The target was the MH1 domain of human Mothers against decapentaplegic homolog 6 (SMAD6).

Target sequence: AALEPAGGGRSREARSRLLLLEQELKTVTYSLLKRLKERSLDTLLEAVESRGGVPGGCVLVPRADLRLGGQPAPPQLLLGRLFRWPDLQHAVELKPLCGCHSFAAAADGPTVCCNPYHFSRLCGPESP

Starting nanobody sequence: DVQLVESGGGLVQPGGSLRLSCAASGFTSSTTRMGWFRQAPGKEREFIGAIRWSDGSPYYAVSEKGRFTISRDNSKNTLYLQMNSLRPEDTAVYYCAARDLRRDKGGFELRIYWGQGTLVTVSS

Modelled complex:
Amino acid sequence: AALEPAGGGRSREARSRLLLLEQELKTVTYSLLKRLKERSLDTLLEAVESRGGVPGGCVLVPRADLRLGGQPAPPQLLLGRLFRWPDLQHAVELKPLCGCHSFAAAADGPTVCCNPYHFSRLCGPESP
Amino acid sequence: DVQLVESGGGLVQPGGSLRLSCAASGFTSSTTRMGWFRQAPGKEREFIGAIRWSDGSPYYAVSEKGRFTISRDNSKNTLYLQMNSLRPEDTAVYYCAARDLRRDKGGFELRIYWGQGTLVTVSS
């Protein structure tokens, strides 16, 4: 009873694991961002800080076999999760807007847009 | 280091106008943006807009409804925020910010410098 910090301890352990995943997300995402040309990075930063007020053009990157917590994490998932939807888990939840290169591109094509303001988020399968 | 000093805040009636200034010093060639944020009590800091330092062109948050205008005086390194048609909801501390983006081999460093803020109160 008095020695039962287990609920609090488990809550702290869960929070610690969440912080580690957030740090992994930032690290993996930075590895992607540091390779961007200056113009592309600038476009992305304007989109993010304006929260879509200046969505800008596509920010095209090669598809890469990046991972987050052992799961595939393609570029649009990384940027979407970091900047828009912290609870985003899968790239299939994202739908490109019709003006985006990724709208018309094949799902297995060589590049993908990673601008998070070029996507909308679909409701999960369990939503009405 | 970039240093930013806001001024021009104060009490203004609803429907009124106010012009904020931000005097900047310590700019380098890597300073790419200057802009305005605000923070109302109990709320998160909110981006208003910024100016691209290279050409002076402004851009605004998606939530901005056209009542605010950002401009600069490049000769004085001063950023302005013209606020019109003010409402009580605009009451906040207004912050000037500068973005310093330095590129090096294989990476970049992003620093954001903040002023201390100037209070704007819109009340009858």

All structures and mutation effects were inferred from computer predictions, not measured.

## Mutant 1: L110→F

The CDR3 mutation L110→F ranked lower than the starting design, which remained the current lead. Leucine had made no consistent contact, whereas phenylalanine lay against the target's helical L45. Elsewhere, binder R33 and R52 stopped packing against target E46, and binder R103 lost its hydrogen bond to the target K34 backbone. A new hydrophobic contact was not enough by itself.

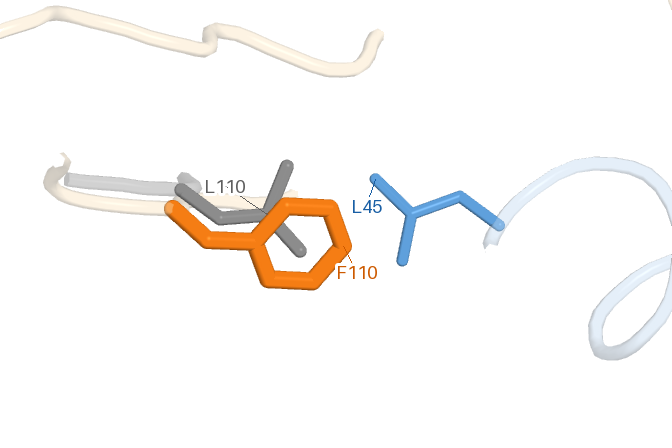
L110→F beside target L45, with the old side chain gray, the new one orange and the target blue. Dashes in these pictures mark polar contacts in a single prediction; the text goes by what most predictions agree on, which may be fewer bonds.

## Mutant 2: G106→Y

G106→Y, also in CDR3, was predicted to be damaging. Glycine had grazed target K34, and the much larger tyrosine only grazed target Y30. Some contacts formed elsewhere, but binder V62 lost its backbone hydrogen bond with target S50.

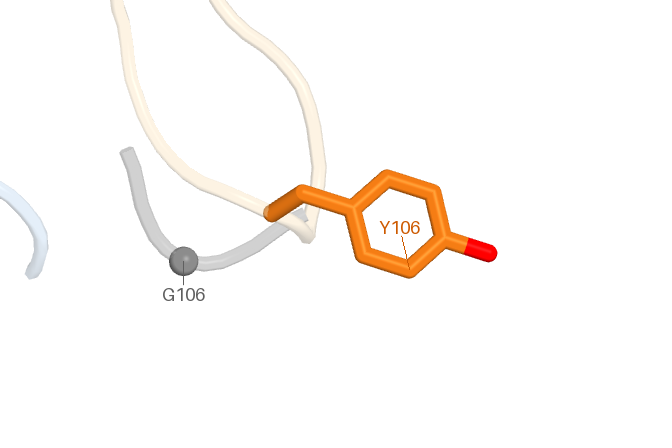
G106→Y, with the old binder overlaid on the new pose.

## Mutant 3: K105→F and L110→W

The CDR3 pair K105→F and L110→W scored about level with the current lead and was not kept. Neither residue at binder position 105 engaged the target consistently. Tryptophan reached target L3, L41 and L45, but losses elsewhere, including the hydrogen bond from binder R103 to target K34, may have offset this hydrophobic packing.

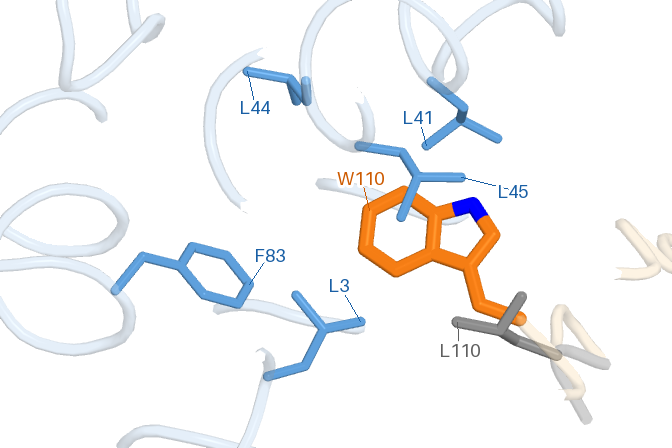
L110→W with target L3, L41, L44, L45 and F83.

## Mutant 4: K105→F and R111→Y

Combining K105→F with R111→Y in CDR3 probably lowered predicted affinity. Both positions gained partners: F105 nestled against target Y30, L33, K34 and L41, and Y111 hydrogen-bonded to target E49. However, binder R99 and L101 lost their packing against target L45 and L41, respectively, suggesting that new contacts had come at the expense of old ones.

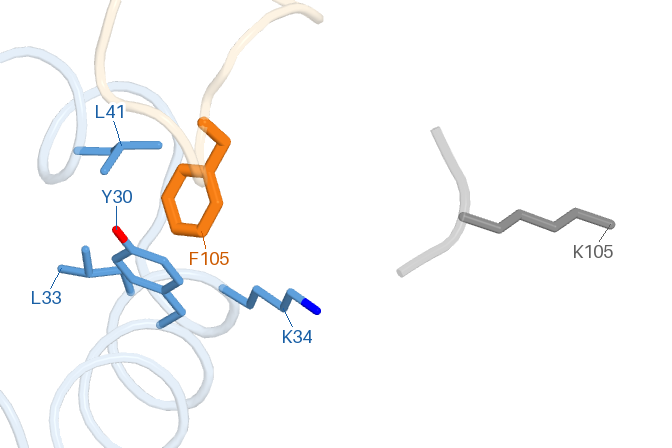
K105→F with target Y30, L33, K34 and L41, the old binder overlaid on the new pose.

## Mutant 5: R103→Q

R103→Q in CDR3 was predicted to be tolerated, without a gain, and was set aside. Arginine had hydrogen-bonded to the target backbone at K34 and L36, and glutamine did so at L36 and E38. A neutral hydrogen-bond donor apparently served about as well as a charged one.

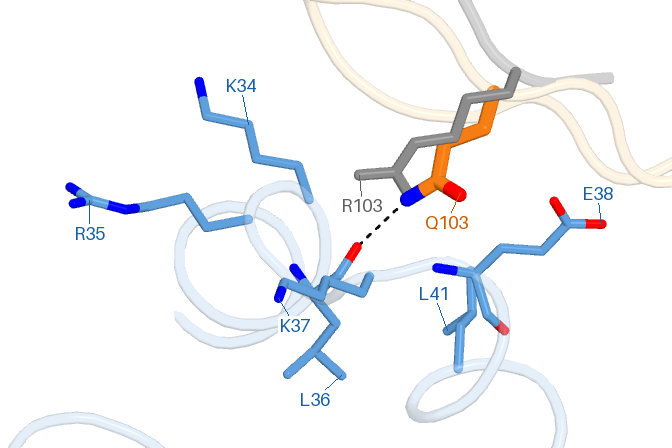
R103→Q with target K34 through E38 and L41.

## Mutant 6: R52→K and R103→N

With R52→K in CDR2 and R103→N in CDR3, the binder scored far below the current lead. It could not be placed reliably, so the fate of R52's salt bridge to target E46 and R103's hydrogen bonds was unknown. Both replacements were shorter than arginine, but neither could be blamed individually.

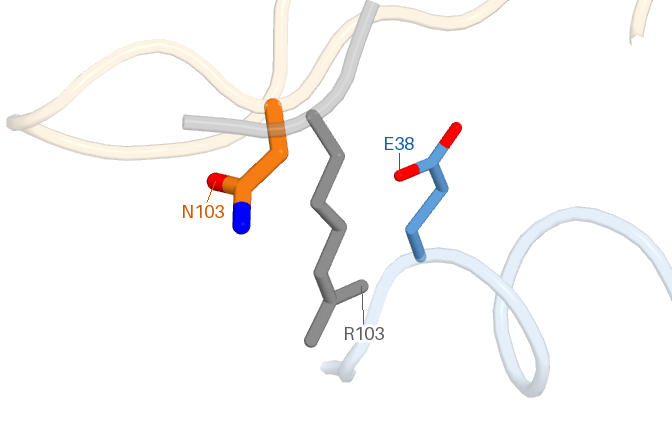
R103→N with target E38, the old binder overlaid on the new pose.

## Mutant 7: G107→R and L110→F

Together, the CDR3 mutations G107→R and L110→F were predicted to be advantageous, and this mutant became the current lead. Unlike leucine, F110 rested against target L45 and E49. In the binder framework, F47 gained contact with target V54, and A61 and V62 with target G53.

Glycine at binder position 107 had brushed target Y30 and K34, while arginine found no lasting partner. Since L110→F alone had ranked lower, G107→R evidently mattered in this pairing, although its own contacts did not show why.

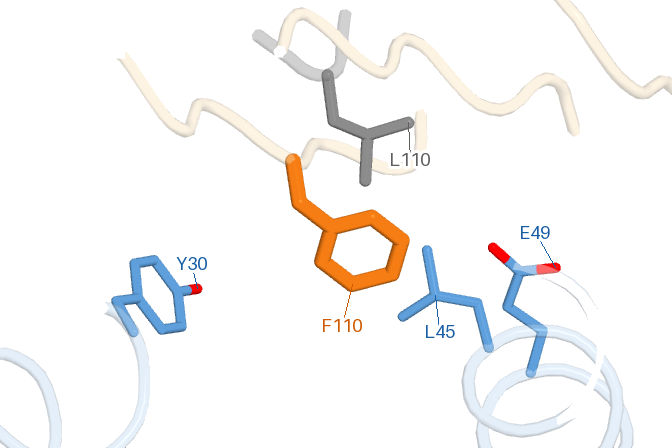
L110→F with target Y30, L45 and E49.

## Mutant 8: R33→N

The CDR1 mutation R33→N ranked slightly lower than the current lead. Arginine had formed salt bridges with target D42 and E46, whereas the short, neutral asparagine only skimmed target E49. Binder R99 picked up a salt bridge to target D42, which may have softened the loss.

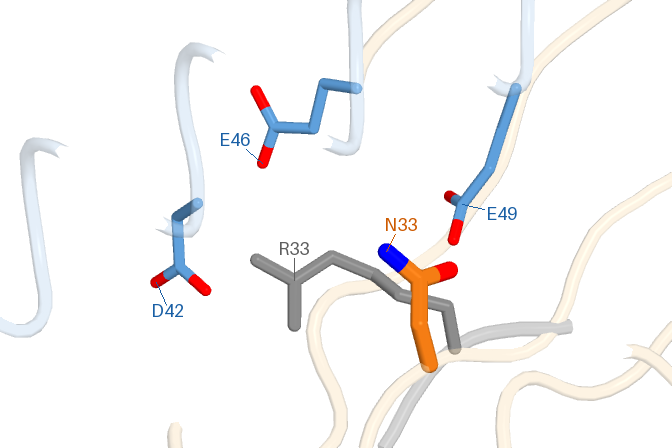
R33→N with target D42, E46 and E49.

## Mutant 9: F110→W

Predicted affinity was higher with F110→W in CDR3, and the mutation was carried forward. Tryptophan kept the contacts with target L45 and E49 and extended to target Y30, V48 and F83. It also hydrogen-bonded to E49. The larger ring system, with an NH donor that phenylalanine lacks, seemed to suit this hydrophobic patch with an acidic edge.

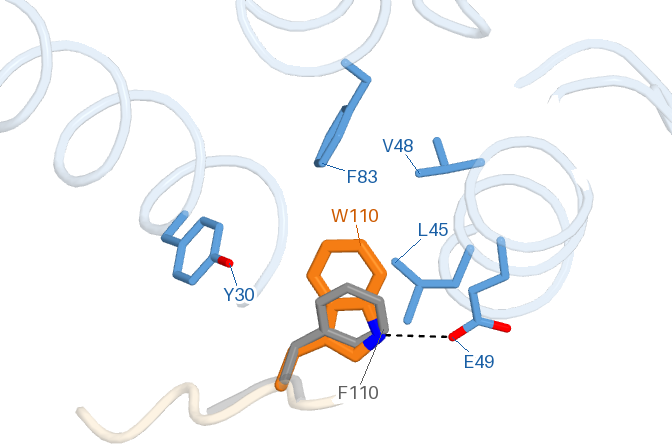
F110→W with target Y30, L45, V48, E49 and F83.

## Mutant 10: Y59→N and G106→D

Y59→N in CDR2 with G106→D in CDR3 scored slightly above the current lead and replaced it. Tyrosine had leaned against target E46, and asparagine added a hydrogen bond to it and contact with target V54. Binder D106, like glycine, hardly reached target K34, but the backbone of binder K105 now hydrogen-bonded to that residue. Binder R52 switched its salt bridge from target E46 to D42. The small gain could not be assigned to either mutation.

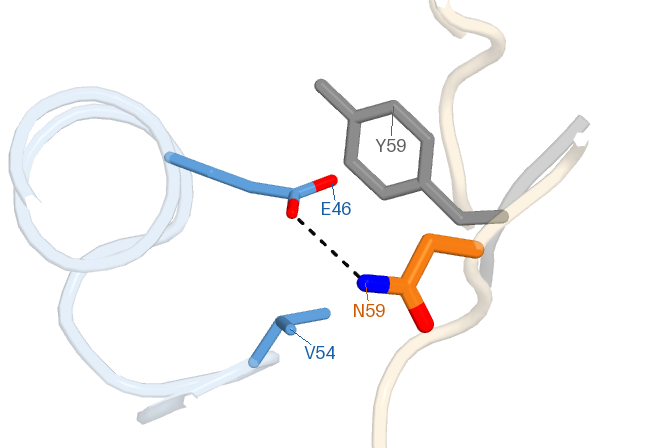
Y59→N with target E46 and V54.

## Mutant 11: N59→Y and W110→L

Restoring two starting residues, through N59→Y in CDR2 and W110→L in CDR3, was predicted to be damaging. Tyrosine lacked asparagine's hydrogen bond to target E46. Leucine made only glancing contact with target L45, E49 and F83, and appeared too small for the patch that tryptophan had covered.

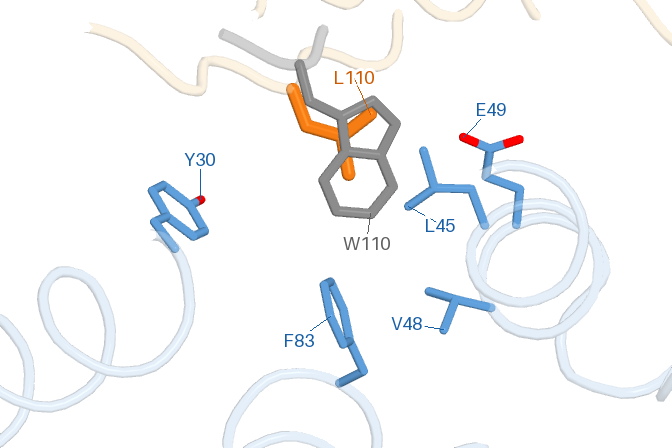
W110→L with target Y30, L45, V48, E49 and F83.

## Mutant 12: R33→Y and L101→F

The mutant carrying R33→Y in CDR1 and L101→F in CDR3 ranked far lower. No dependable binding arrangement emerged. Tyrosine removed the charge that had paired with target D42 and E46, and phenylalanine added bulk where leucine had fitted against target L41 and L45. Either or both could have been responsible.

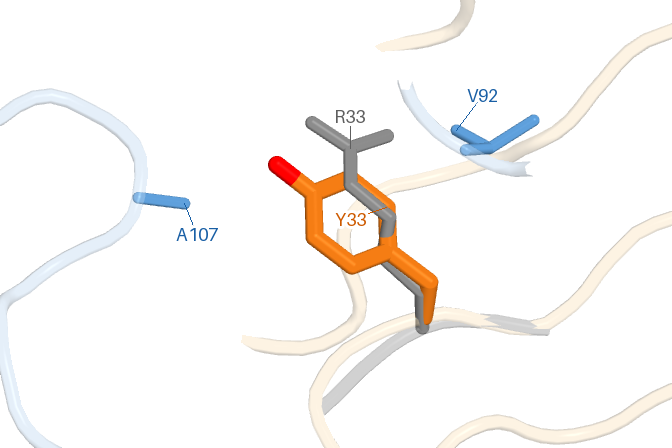
R33→Y with target V92 and A107, the old binder overlaid on the new pose.

## Mutant 13: N59→Y

On its own, N59→Y in CDR2 ranked about level with the current lead, which kept asparagine. Tyrosine still touched target E46 but lacked the hydrogen bond and the contact with target V54, while binder R52 returned from target D42 to E46. This tolerance pointed to W110→L as the costly mutation in mutant 11.

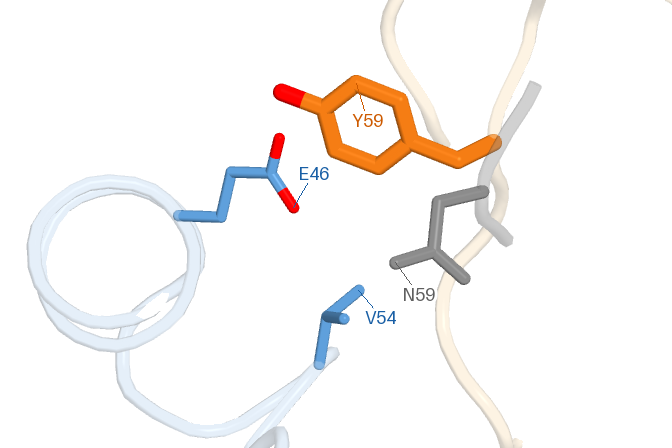
N59→Y with target E46 and V54.

## Mutant 14: A50→R and R107→D

A50→R in CDR2 with R107→D in CDR3 gave lower predicted affinity. Where alanine had scarcely reached target E46, R50 formed salt bridges with target E46 and E49. However, binder N59 lost its hold on E46, and binder R52 its bridge to target D42, perhaps through crowding along the acidic helix. Binder position 107 only brushed target K34 before and after, though its charge reversal could also have contributed.

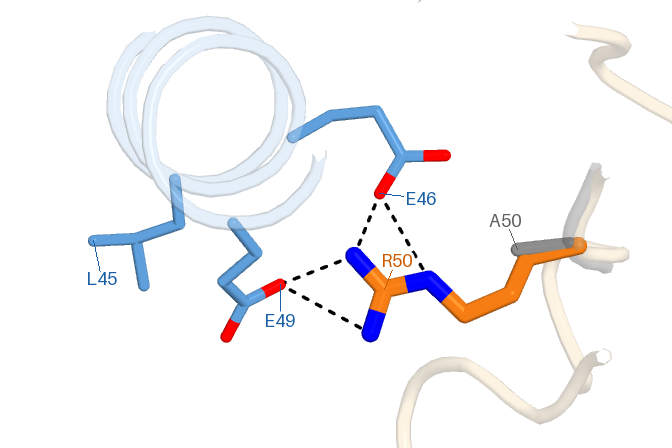
A50→R with target L45, E46 and E49.

## Mutant 15: L101→Y and W110→I

The CDR3 mutations L101→Y and W110→I were predicted to be severely damaging. Tyrosine kept leucine's contact with target L41 and hydrogen-bonded to target E38, but gave up target L45. Isoleucine retained only L45 among tryptophan's partners. The new polar bond apparently could not replace so much hydrophobic packing.

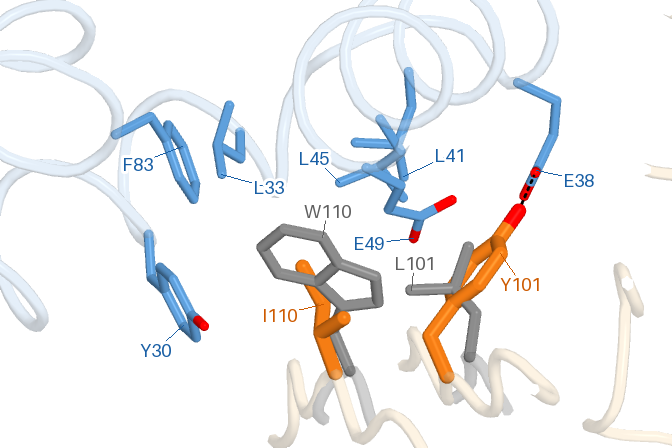
L101→Y and W110→I with target Y30, L33, E38, L41, L45, E49 and F83.

## Mutant 16: N59→Y and E109→G

Pairing N59→Y in CDR2 with E109→G in CDR3 produced a mutant that scored far below the current lead. The binder shifted: position 59 now hydrogen-bonded to target E49 instead of E46, G109 grazed target Y30, and framework contacts with target R51 and V54 disappeared. Because N59→Y alone had been tolerated, E109→G was implicated. The glutamate had made no persistent target contact, so it may have supported a loop shape that flexible glycine could not maintain.

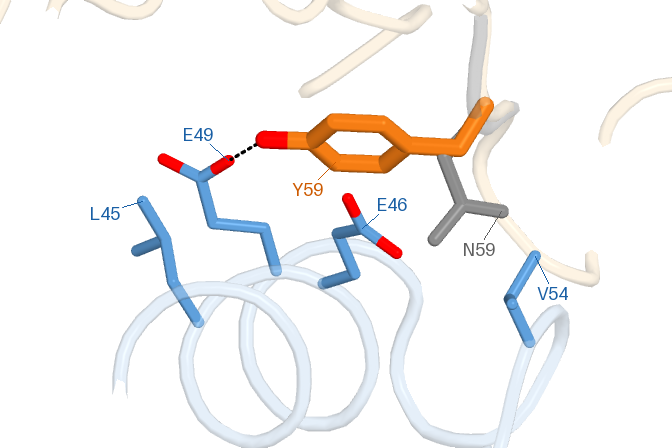
N59→Y with target L45, E46, E49 and V54, the old binder overlaid on the new pose.

## Mutant 17: F108→Y

F108→Y in CDR3 ranked lower than the current lead. Phenylalanine had sat among target Y30, L33, K34 and L41. Tyrosine instead lay against target E38 and L41 and made a backbone hydrogen bond with K34. Its hydroxyl may have been poorly accommodated in the largely nonpolar site.

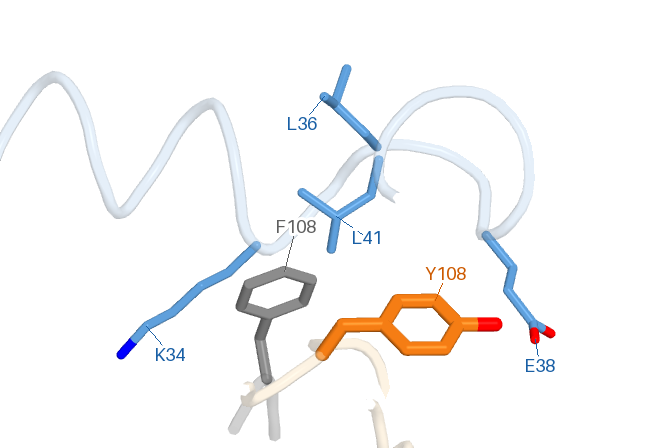
F108→Y with target K34, L36, E38 and L41, the old binder overlaid on the new pose.

## Mutant 18: R33→N and K105→E

Predicted affinity was far lower with R33→N in CDR1 and K105→E in CDR3, and the binder's placement became uncertain. R33 had bridged to target D42 and E46, and the K105 backbone had hydrogen-bonded to target K34. R33→N had cost little in an earlier lead, suggesting that the charge reversal, or the combined loss of positive charge, mattered here.

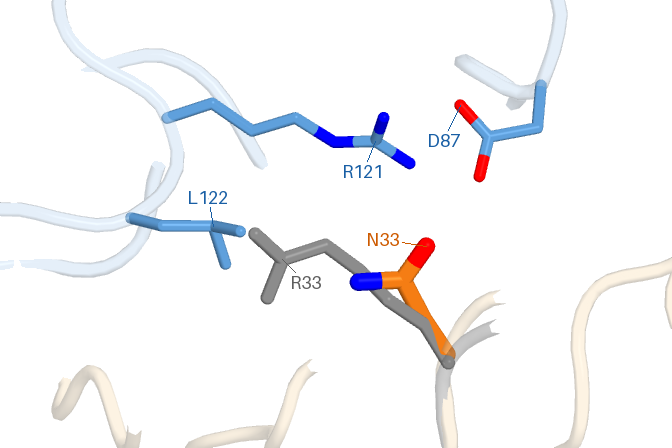
R33→N with target D87, R121 and L122, the old binder overlaid on the new pose.

## The resulting design

Mutant 10 was the best design overall and ranked far higher than the start. It carried Y59→N, G106→D, G107→R and L110→W.

Final sequence: DVQLVESGGGLVQPGGSLRLSCAASGFTSSTTRMGWFRQAPGKEREFIGAIRWSDGSPNYAVSEKGRFTISRDNSKNTLYLQMNSLRPEDTAVYYCAARDLRRDKDRFEWRIYWGQGTLVTVSS

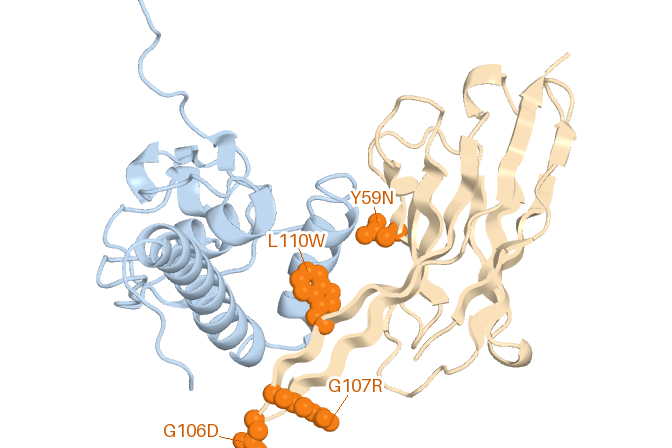
The final complex, with the target pale blue, the binder pale orange and the side chains that differ from the start as orange spheres.

The predictions favored a binder whose CDR3 covered the target's hydrophobic helical surface. Tryptophan at binder position 110 spanned target Y30, L45, V48 and F83 while hydrogen-bonding to E49. Phenylalanine at 108 fitted among target Y30, L33, K34 and L41, and leucine at 101 covered target L41 and L45, although it was never varied alone.

Around this core, the favored design used arginines at 33, 52 and 99 to meet the target's acidic D42, E46 and E49, and a hydrogen-bond donor at 103 to reach the target backbone near L36. Framework residues E44, F47, A61 and V62 held the target stretch from S50 to V54. Binder position 59 accepted asparagine or tyrosine, while R107 and E109 appeared worth keeping despite little direct contact.

The predictions argued against smaller side chains in place of binder W110, a hydroxyl on F108 and glycine at 109. Less certainly, because the evidence came from paired mutations, they also disfavored aromatic residues at 101, an extra arginine at 50 and removing positive charge from 33 and 105 together.